Designing a Nanobody Against an Acetobacter DUF736 Protein

The target is a DUF736 domain-containing protein from Acetobacter: MPRYQATLTRNQAGRYQGTVTDQHTGNQIEFPDCSKERKAGRWIVSGKSTTPSLPEWFLEMRSMGDGLFEITATEDRNFLIRFPECEPDEIDGQSGIIGWADDVQLIAARKERAA

The starting nanobody, numbered sequentially rather than by an antibody scheme, is: EVQLLESGGGEVQPGGSLRLSCAASGFTFSFYDMSWYRQAPGKQREWVSTIKADGSTYYAESVKGRFTISRDNAKNTLYLQMSSLRAEDTAVYYCAAIEYFFSDTPSPPEDDMDYWGQGTLVTVKP

Predicted starting complex, target first:
Amino acid sequence: MPRYQATLTRNQAGRYQGTVTDQHTGNQIEFPDCSKERKAGRWIVSGKSTTPSLPEWFLEMRSMGDGLFEITATEDRNFLIRFPECEPDEIDGQSGIIGWADDVQLIAARKERAA
Amino acid sequence: EVQLLESGGGEVQPGGSLRLSCAASGFTFSFYDMSWYRQAPGKQREWVSTIKADGSTYYAESVKGRFTISRDNAKNTLYLQMSSLRAEDTAVYYCAAIEYFFSDTPSPPEDDMDYWGQGTLVTVKP
């Protein structure tokens, strides 16, 4: 079972929302207000987490065309979770996209000083 | 390569009927909401009807009760059954497609549509 699950859903009012769940602990990062845009012929949906007790995460979903989707979740410049093979699904009666990931990646620290 | 190809247009007397078809290829038809639009000479293109991927249907007020939209996912084909035709229904009719996850209204804005057909002319004689 993959460790992380990402979901992105569209409600009846056409608003987008997402979650990233650590399936081993049940902890969730919530993205309650995401927006869509079209950029270079592709759909993108993105938003920021609003959970007060957690650092801010940024969620982005990109349509790759023909039912193919990729989701990324980043925490500032430190952590990245990639969900490269997301599938359309119905989630709690809403249109949704679901993706799976096994690991979180540490984003390489910027060089603060040159030698 | 994606294609939307309309057919079934022609001339008809007032009160007559026509059935338009839109054959789709190059994409997974069942993932798309499908719509008909029309453009009368000298006018802006207007929304006519939508059938969503889940089968739900929606109509502009001007055609409600006279037009029926349908789809056959096994044949990758969208249909518009037009009845009780009037002179004001004279227009070029276009089919259009948008991936269902990004369609948040029954009548999506034209700029949101992923694909467009070339159109088929319907003429209702005076």

All structures and binding changes described here are computational predictions, not experimental observations.

The first candidate carries F31L and Y100K, and its predicted grip on the target is tighter than the starting design's. In CDR1, Phe31 rests against target Gly67, which leucine only grazes. In CDR3, Lys100 keeps the backbone hydrogen bond to target Arg10 but gives up the tyrosine's packing against target Pro88 and Ser95. These lost contacts do not explain the gain. Both replacements are kept, and this design becomes the incumbent.

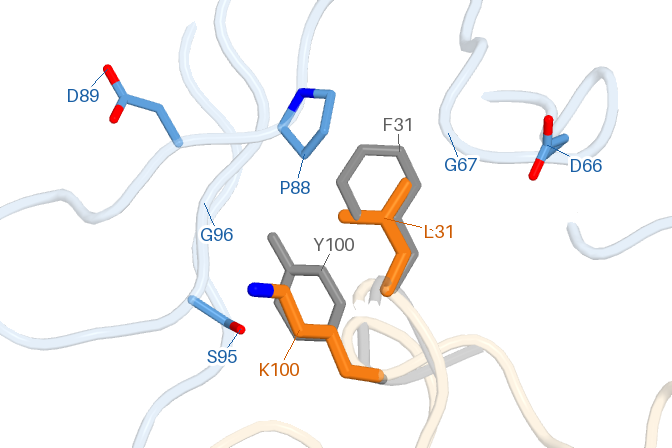
Y100K and F31L near target Gly67, Pro88 and Ser95, with old side chains gray, new ones orange and target residues blue. Throughout, dashed lines are the polar contacts of just the one model drawn; the description keeps to bonds found in a majority of the models.

Per the model, F101L with D114Y sharply lowers affinity. In the incumbent's CDR3, Phe101 nestles among target Leu8, Thr9, Tyr16, Met61 and Ser95 through Ile97, while Asp114 forms a salt bridge with target Arg38 and a hydrogen bond with Trp43. Leucine may be too small for the ring's site, but no reliable complex emerges, and the two effects cannot be separated.

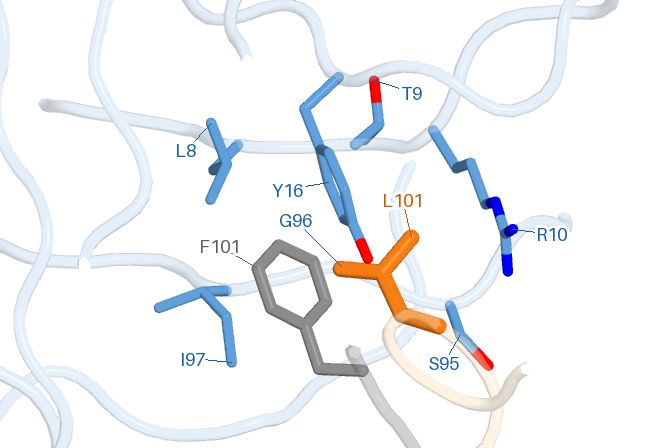
F101L among target Leu8, Thr9, Tyr16 and Ile97.

Given L31Y, F102L and D111N, predicted binding drops. Binder Phe102 lies against target Trp43, Val45, Met61, Ser63 and Phe69, a largely hydrophobic strand surface, of which leucine reaches only Trp43 and Phe69. Binder Glu99 and Asp114 also lose hydrogen bonds to target Ser63 and Trp43, respectively. Since Tyr31 gains contact with target Pro88 and position 111 stays peripheral, poorer coverage at 102 is a plausible cause.

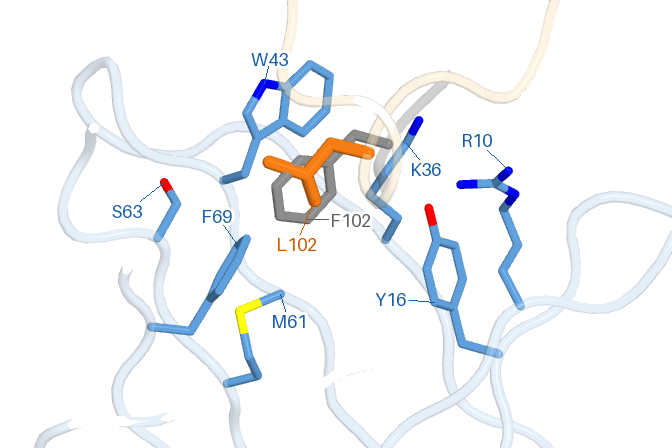
F102L beside target Trp43, Met61, Ser63 and Phe69.

With Y32H and F102R, computed affinity falls far below the incumbent's. Binder Tyr32 only brushes target Asp66, so suspicion rests on Arg102, which would bring a charge onto the hydrophobic surface. This remains an inference, because the candidate cannot be placed reliably on the target.

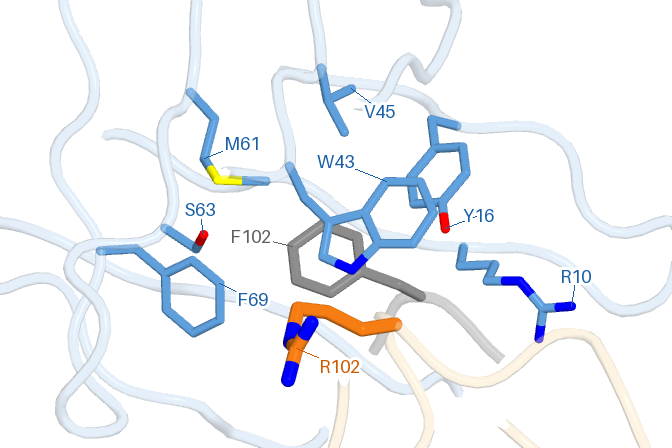
F102R beside target Trp43, Val45, Met61 and Phe69.

For F102I with D112W, the prediction is reduced binding. Like leucine, Ile102 keeps target Trp43 and Phe69 but loses Val45, Met61 and Ser63, and an added backbone hydrogen bond to target Tyr16 apparently does not compensate. Trp112 still touches target Trp43 but lacks the aspartate's backbone bond to Arg38. Either replacement could contribute.

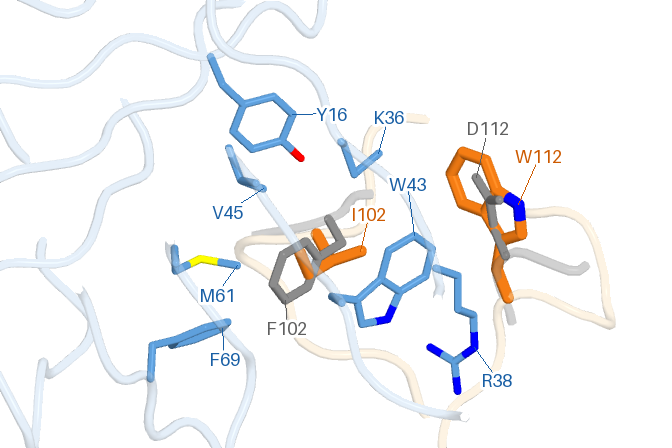
F102I and D112W near target Tyr16, Arg38, Trp43 and Phe69.

The candidate with K52G, I98L and E110P has a modelled grip about as tight as before. Binder positions 52, in CDR2, and 110, in CDR3, make no lasting target contact in either form. Leu98 settles against target Trp43, which isoleucine only skims, but without evident benefit. The incumbent stays.

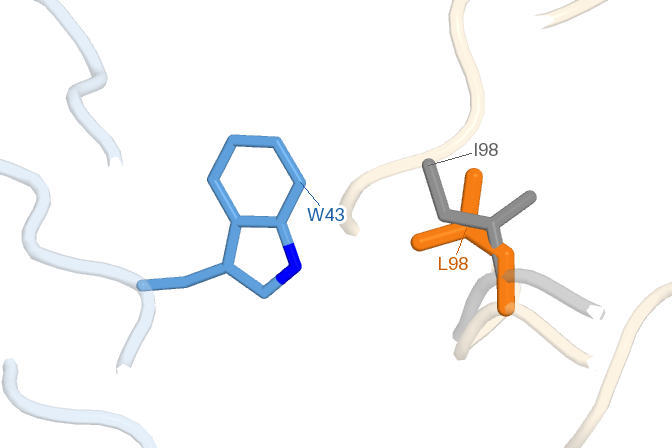
I98L beside target Trp43.

According to the model, K52Y with I98L leaves affinity essentially unchanged. Leu98 again meets target Trp43, Tyr52 finds no steady partner, and binder Glu99 loses its hydrogen bond to target Ser63. Position 52 thus seems tolerant of very different sizes, as is common outside an interface. Neither replacement is kept.

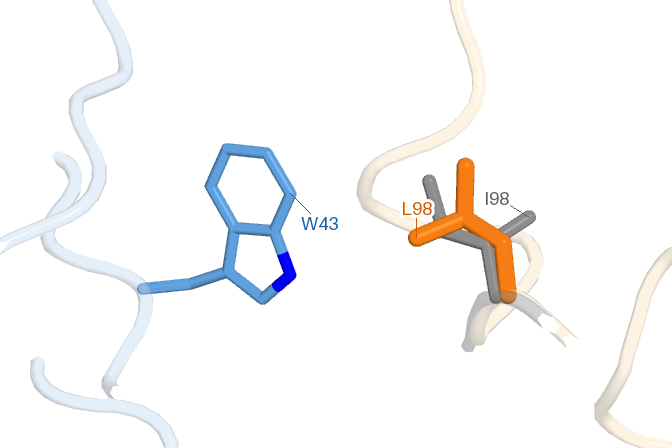
I98L and the neighboring target Trp43.

Given F27N and D114Y, expected binding stays level. Asn27 drops a marginal contact with target Asp66. Tyr114 trades the salt bridge for packing against target Arg38, Trp43, Ser63 and Gly65, with hydrogen bonds to Ser63 and the Gly41 backbone. Elsewhere the binder gains packing but loses hydrogen bonds from Thr28 and Glu99. The incumbent stays, but tolerance of D114Y here suggests that F101L drove the second candidate's decline.

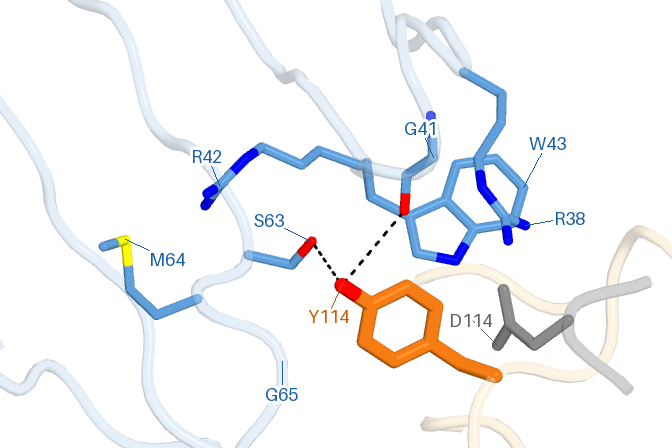
D114Y among target Arg38, Gly41, Trp43, Ser63 and Gly65.

With I98Y and D111Y, predicted affinity is greatly diminished. In the incumbent, Ile98 lightly touches target Trp43, and Asp111 lightly touches target Arg38. Bulky rings might crowd this region or reshape CDR3, but there is no dependable structure to show how.

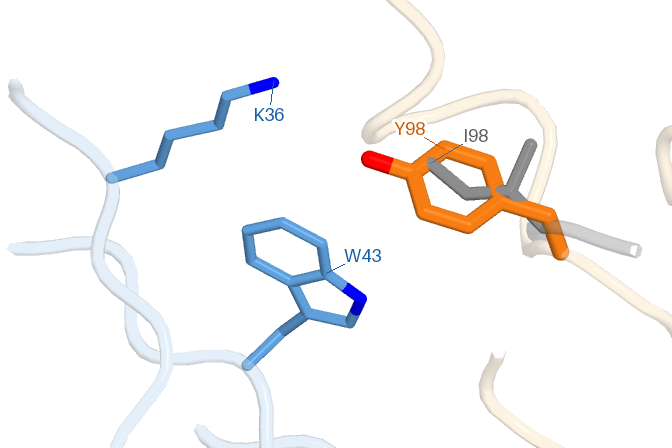
I98Y near target Lys36 and Trp43.

For F27H with D112F, the model calls for weaker binding. His27 remains at the fringe, near target Asp66. Phe112 stays against target Trp43, but its backbone hydrogen bond moves there from Arg38, while binder Thr28 and Glu99 lose bonds to target Asp66 and Gly67, respectively. As with tryptophan, an aromatic residue at 112 may disturb how the loop sits.

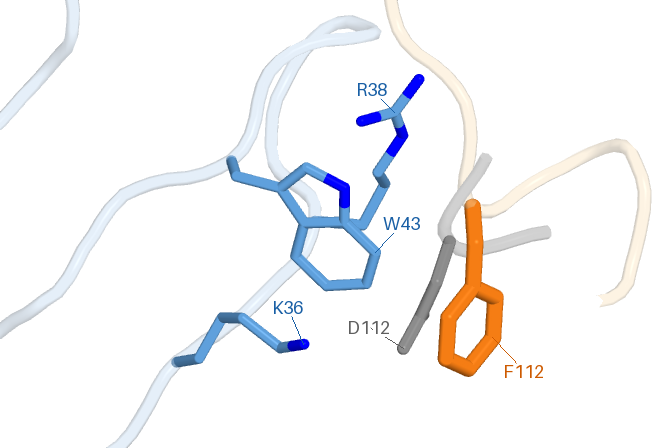
D112F near target Lys36, Arg38 and Trp43.

The T28R and F102L candidate's computed grip is looser than the incumbent's. In CDR1, Arg28 gains a salt bridge to target Asp66, a natural charge match. Yet Leu102 again leaves target Val45, Met61 and Ser63 uncovered. The repetition suggests that this surface prefers a broad, flat ring to a branched aliphatic chain.

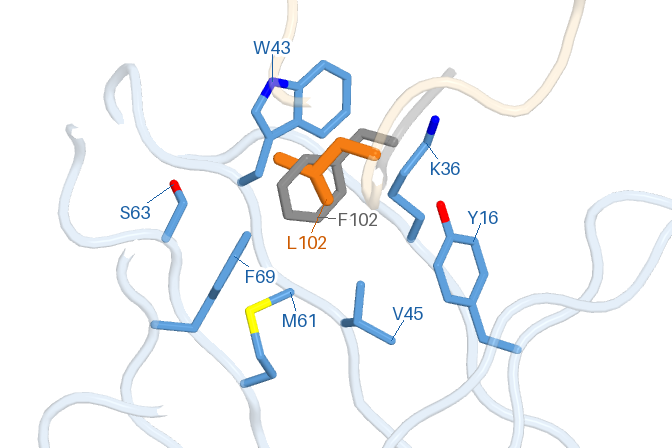
F102L beside target Trp43, Val45, Met61, Ser63 and Phe69.

Per the model, combining T28V, I98F and D114W lowers affinity steeply. Valine lacks the hydroxyl through which Thr28 bonds to target Asp66, and tryptophan cannot reproduce Asp114's salt bridge to target Arg38. No trustworthy complex is available to apportion the loss, although an aromatic residue at 98 again accompanies a large decline.

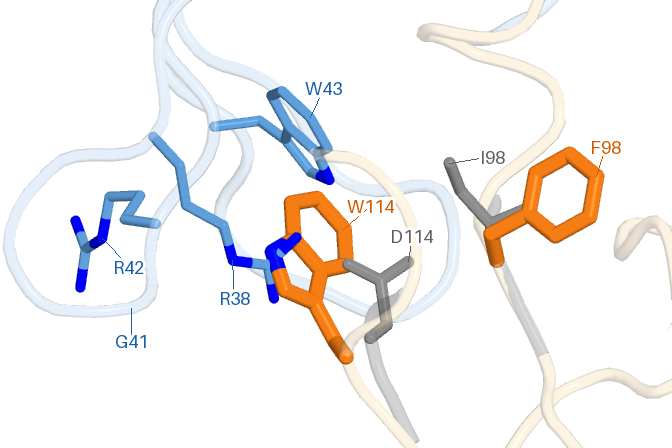
D114W and I98F, laid onto the incumbent's pose, near target Arg38 and Trp43.

Given L31T, D54S and M113L, predicted binding rises. Thr31 rests on target Pro88, whereas leucine only grazed Gly67. Leu113 forms a backbone hydrogen bond to target Arg38, which methionine scarcely reached, and position 54 stays out of steady contact. Binder Ile98, Glu99 and Phe101 gain packing against target Trp43, Pro88 and Arg10, respectively, as Thr28 and Glu99 shed hydrogen bonds. The binder seems to reseat itself, so no single replacement earns the credit. All three enter the incumbent.

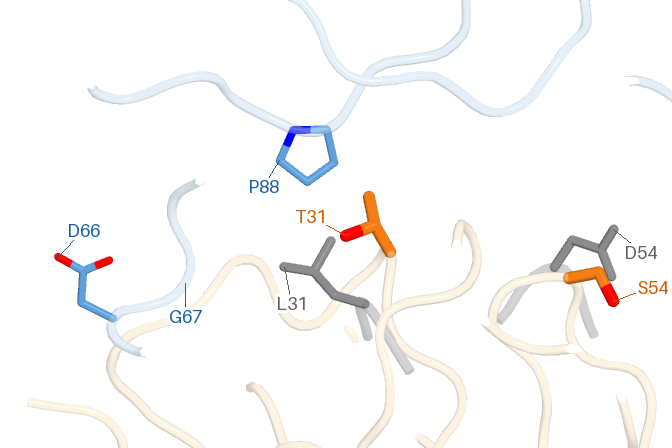
L31T and D54S, shown with target Asp66, Gly67 and Pro88.

With L113M and D114M, computed affinity improves over the new incumbent. The restored Met113 keeps the backbone bond to target Arg38, so that bond does not require leucine. Met114 exchanges the aspartate's salt bridge and hydrogen bond for packing against target Trp43 and Phe69, and its flexible, nonpolar chain plausibly suits those rings. Binder Glu99 also reaches target Phe69, and Asp112 gains a backbone bond to target Trp43. Both replacements are kept.

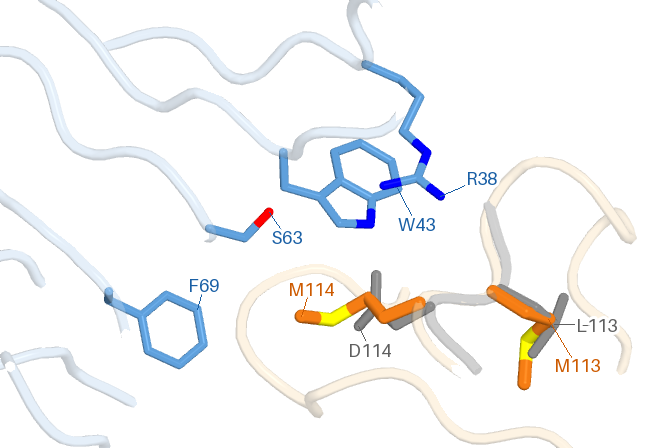
D114M and L113M near target Arg38, Trp43 and Phe69.

For F101I with F102E, the prediction is much weaker binding. Isoleucine removes the ring that spans target Leu8, Tyr16, Met61 and Ile97, and glutamate would set a charge against target Trp43, Met61 and Phe69. No credible bound arrangement results, consistent with both phenylalanines serving as anchors.

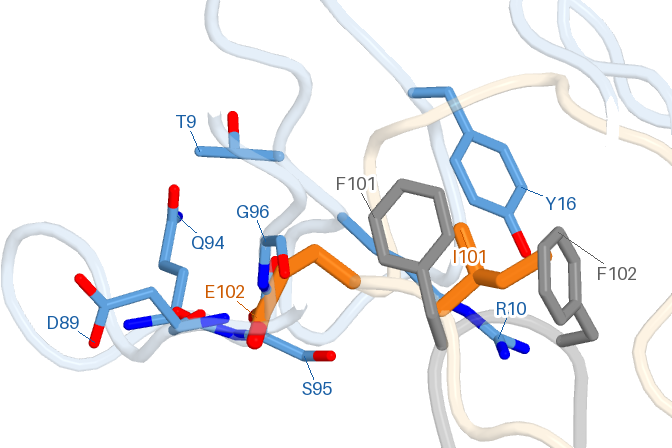
F101I and F102E, laid onto the incumbent's pose, near target Arg10, Tyr16 and Ser95.

The candidate with T31L, K52Y and K100V has a far looser predicted grip. Leu31 keeps the contact with target Pro88, and Tyr52 remains unengaged. Val100 hardly reaches target Ser95, where lysine packs, while binder Glu99 and Phe102 lose packing against target Phe69 and Lys36, respectively. A short, beta-branched residue beside the anchors may strain the loop, but these modest changes do not fully explain so large a loss.

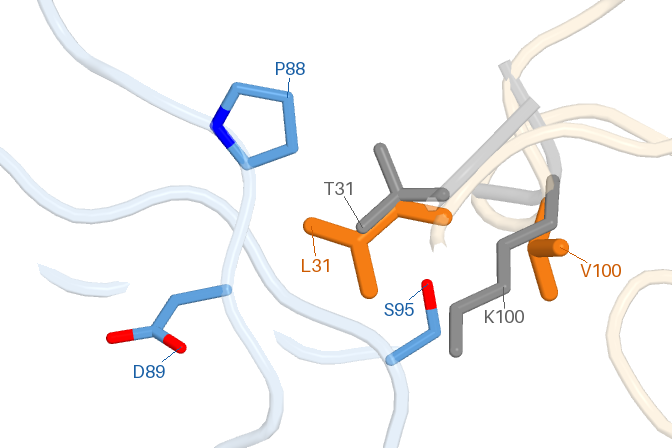
K100V and T31L near target Pro88, Asp89 and Ser95.

The best design overall is therefore the fourteenth candidate, which differs from the start by F31T, D54S, Y100K and D114M. Its interface is modelled with confidence, and its predicted binding is far stronger than the starting nanobody's.

Its sequence is: EVQLLESGGGEVQPGGSLRLSCAASGFTFSTYDMSWYRQAPGKQREWVSTIKASGSTYYAESVKGRFTISRDNAKNTLYLQMSSLRAEDTAVYYCAAIEKFFSDTPSPPEDDMMYWGQGTLVTVKP

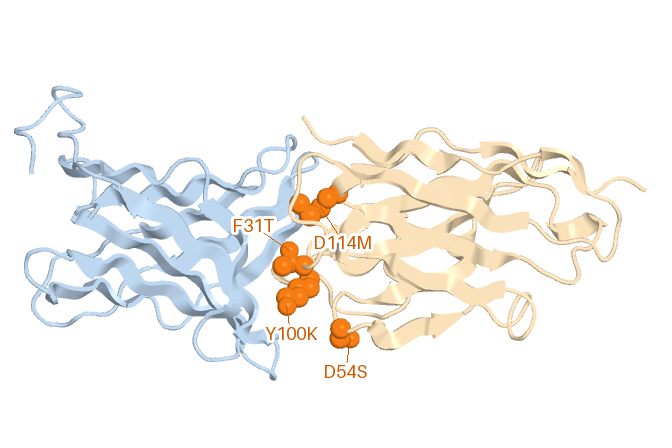
The final complex, with the target pale blue, the binder pale orange and side chains that differ from the start as orange spheres.

For this target, the predictions favor an interface carried by CDR3, with Phe101 against target Leu8, Tyr16, Met61 and Ile97, and Phe102 against target Trp43, Met61 and Phe69. Around these anchors, the loop's backbone bonds to target Arg10, Tyr16, Lys36, Arg38 and Trp43, and binder Asp104 pairs with target Arg10 and Lys36. The favored combination adds a flexible, nonpolar methionine at 114, a long lysine at 100 and a small threonine at 31, while keeping an aliphatic residue at 98 and aspartate at 112.

The predictions disfavor aliphatic replacements at either anchor, charge at 102, aromatic residues at 98 or 112, and possibly valine at 100. Because every candidate combines replacements, these preferences are inferences, firmest where a pattern recurs, as it does for the rings at 101 and 102.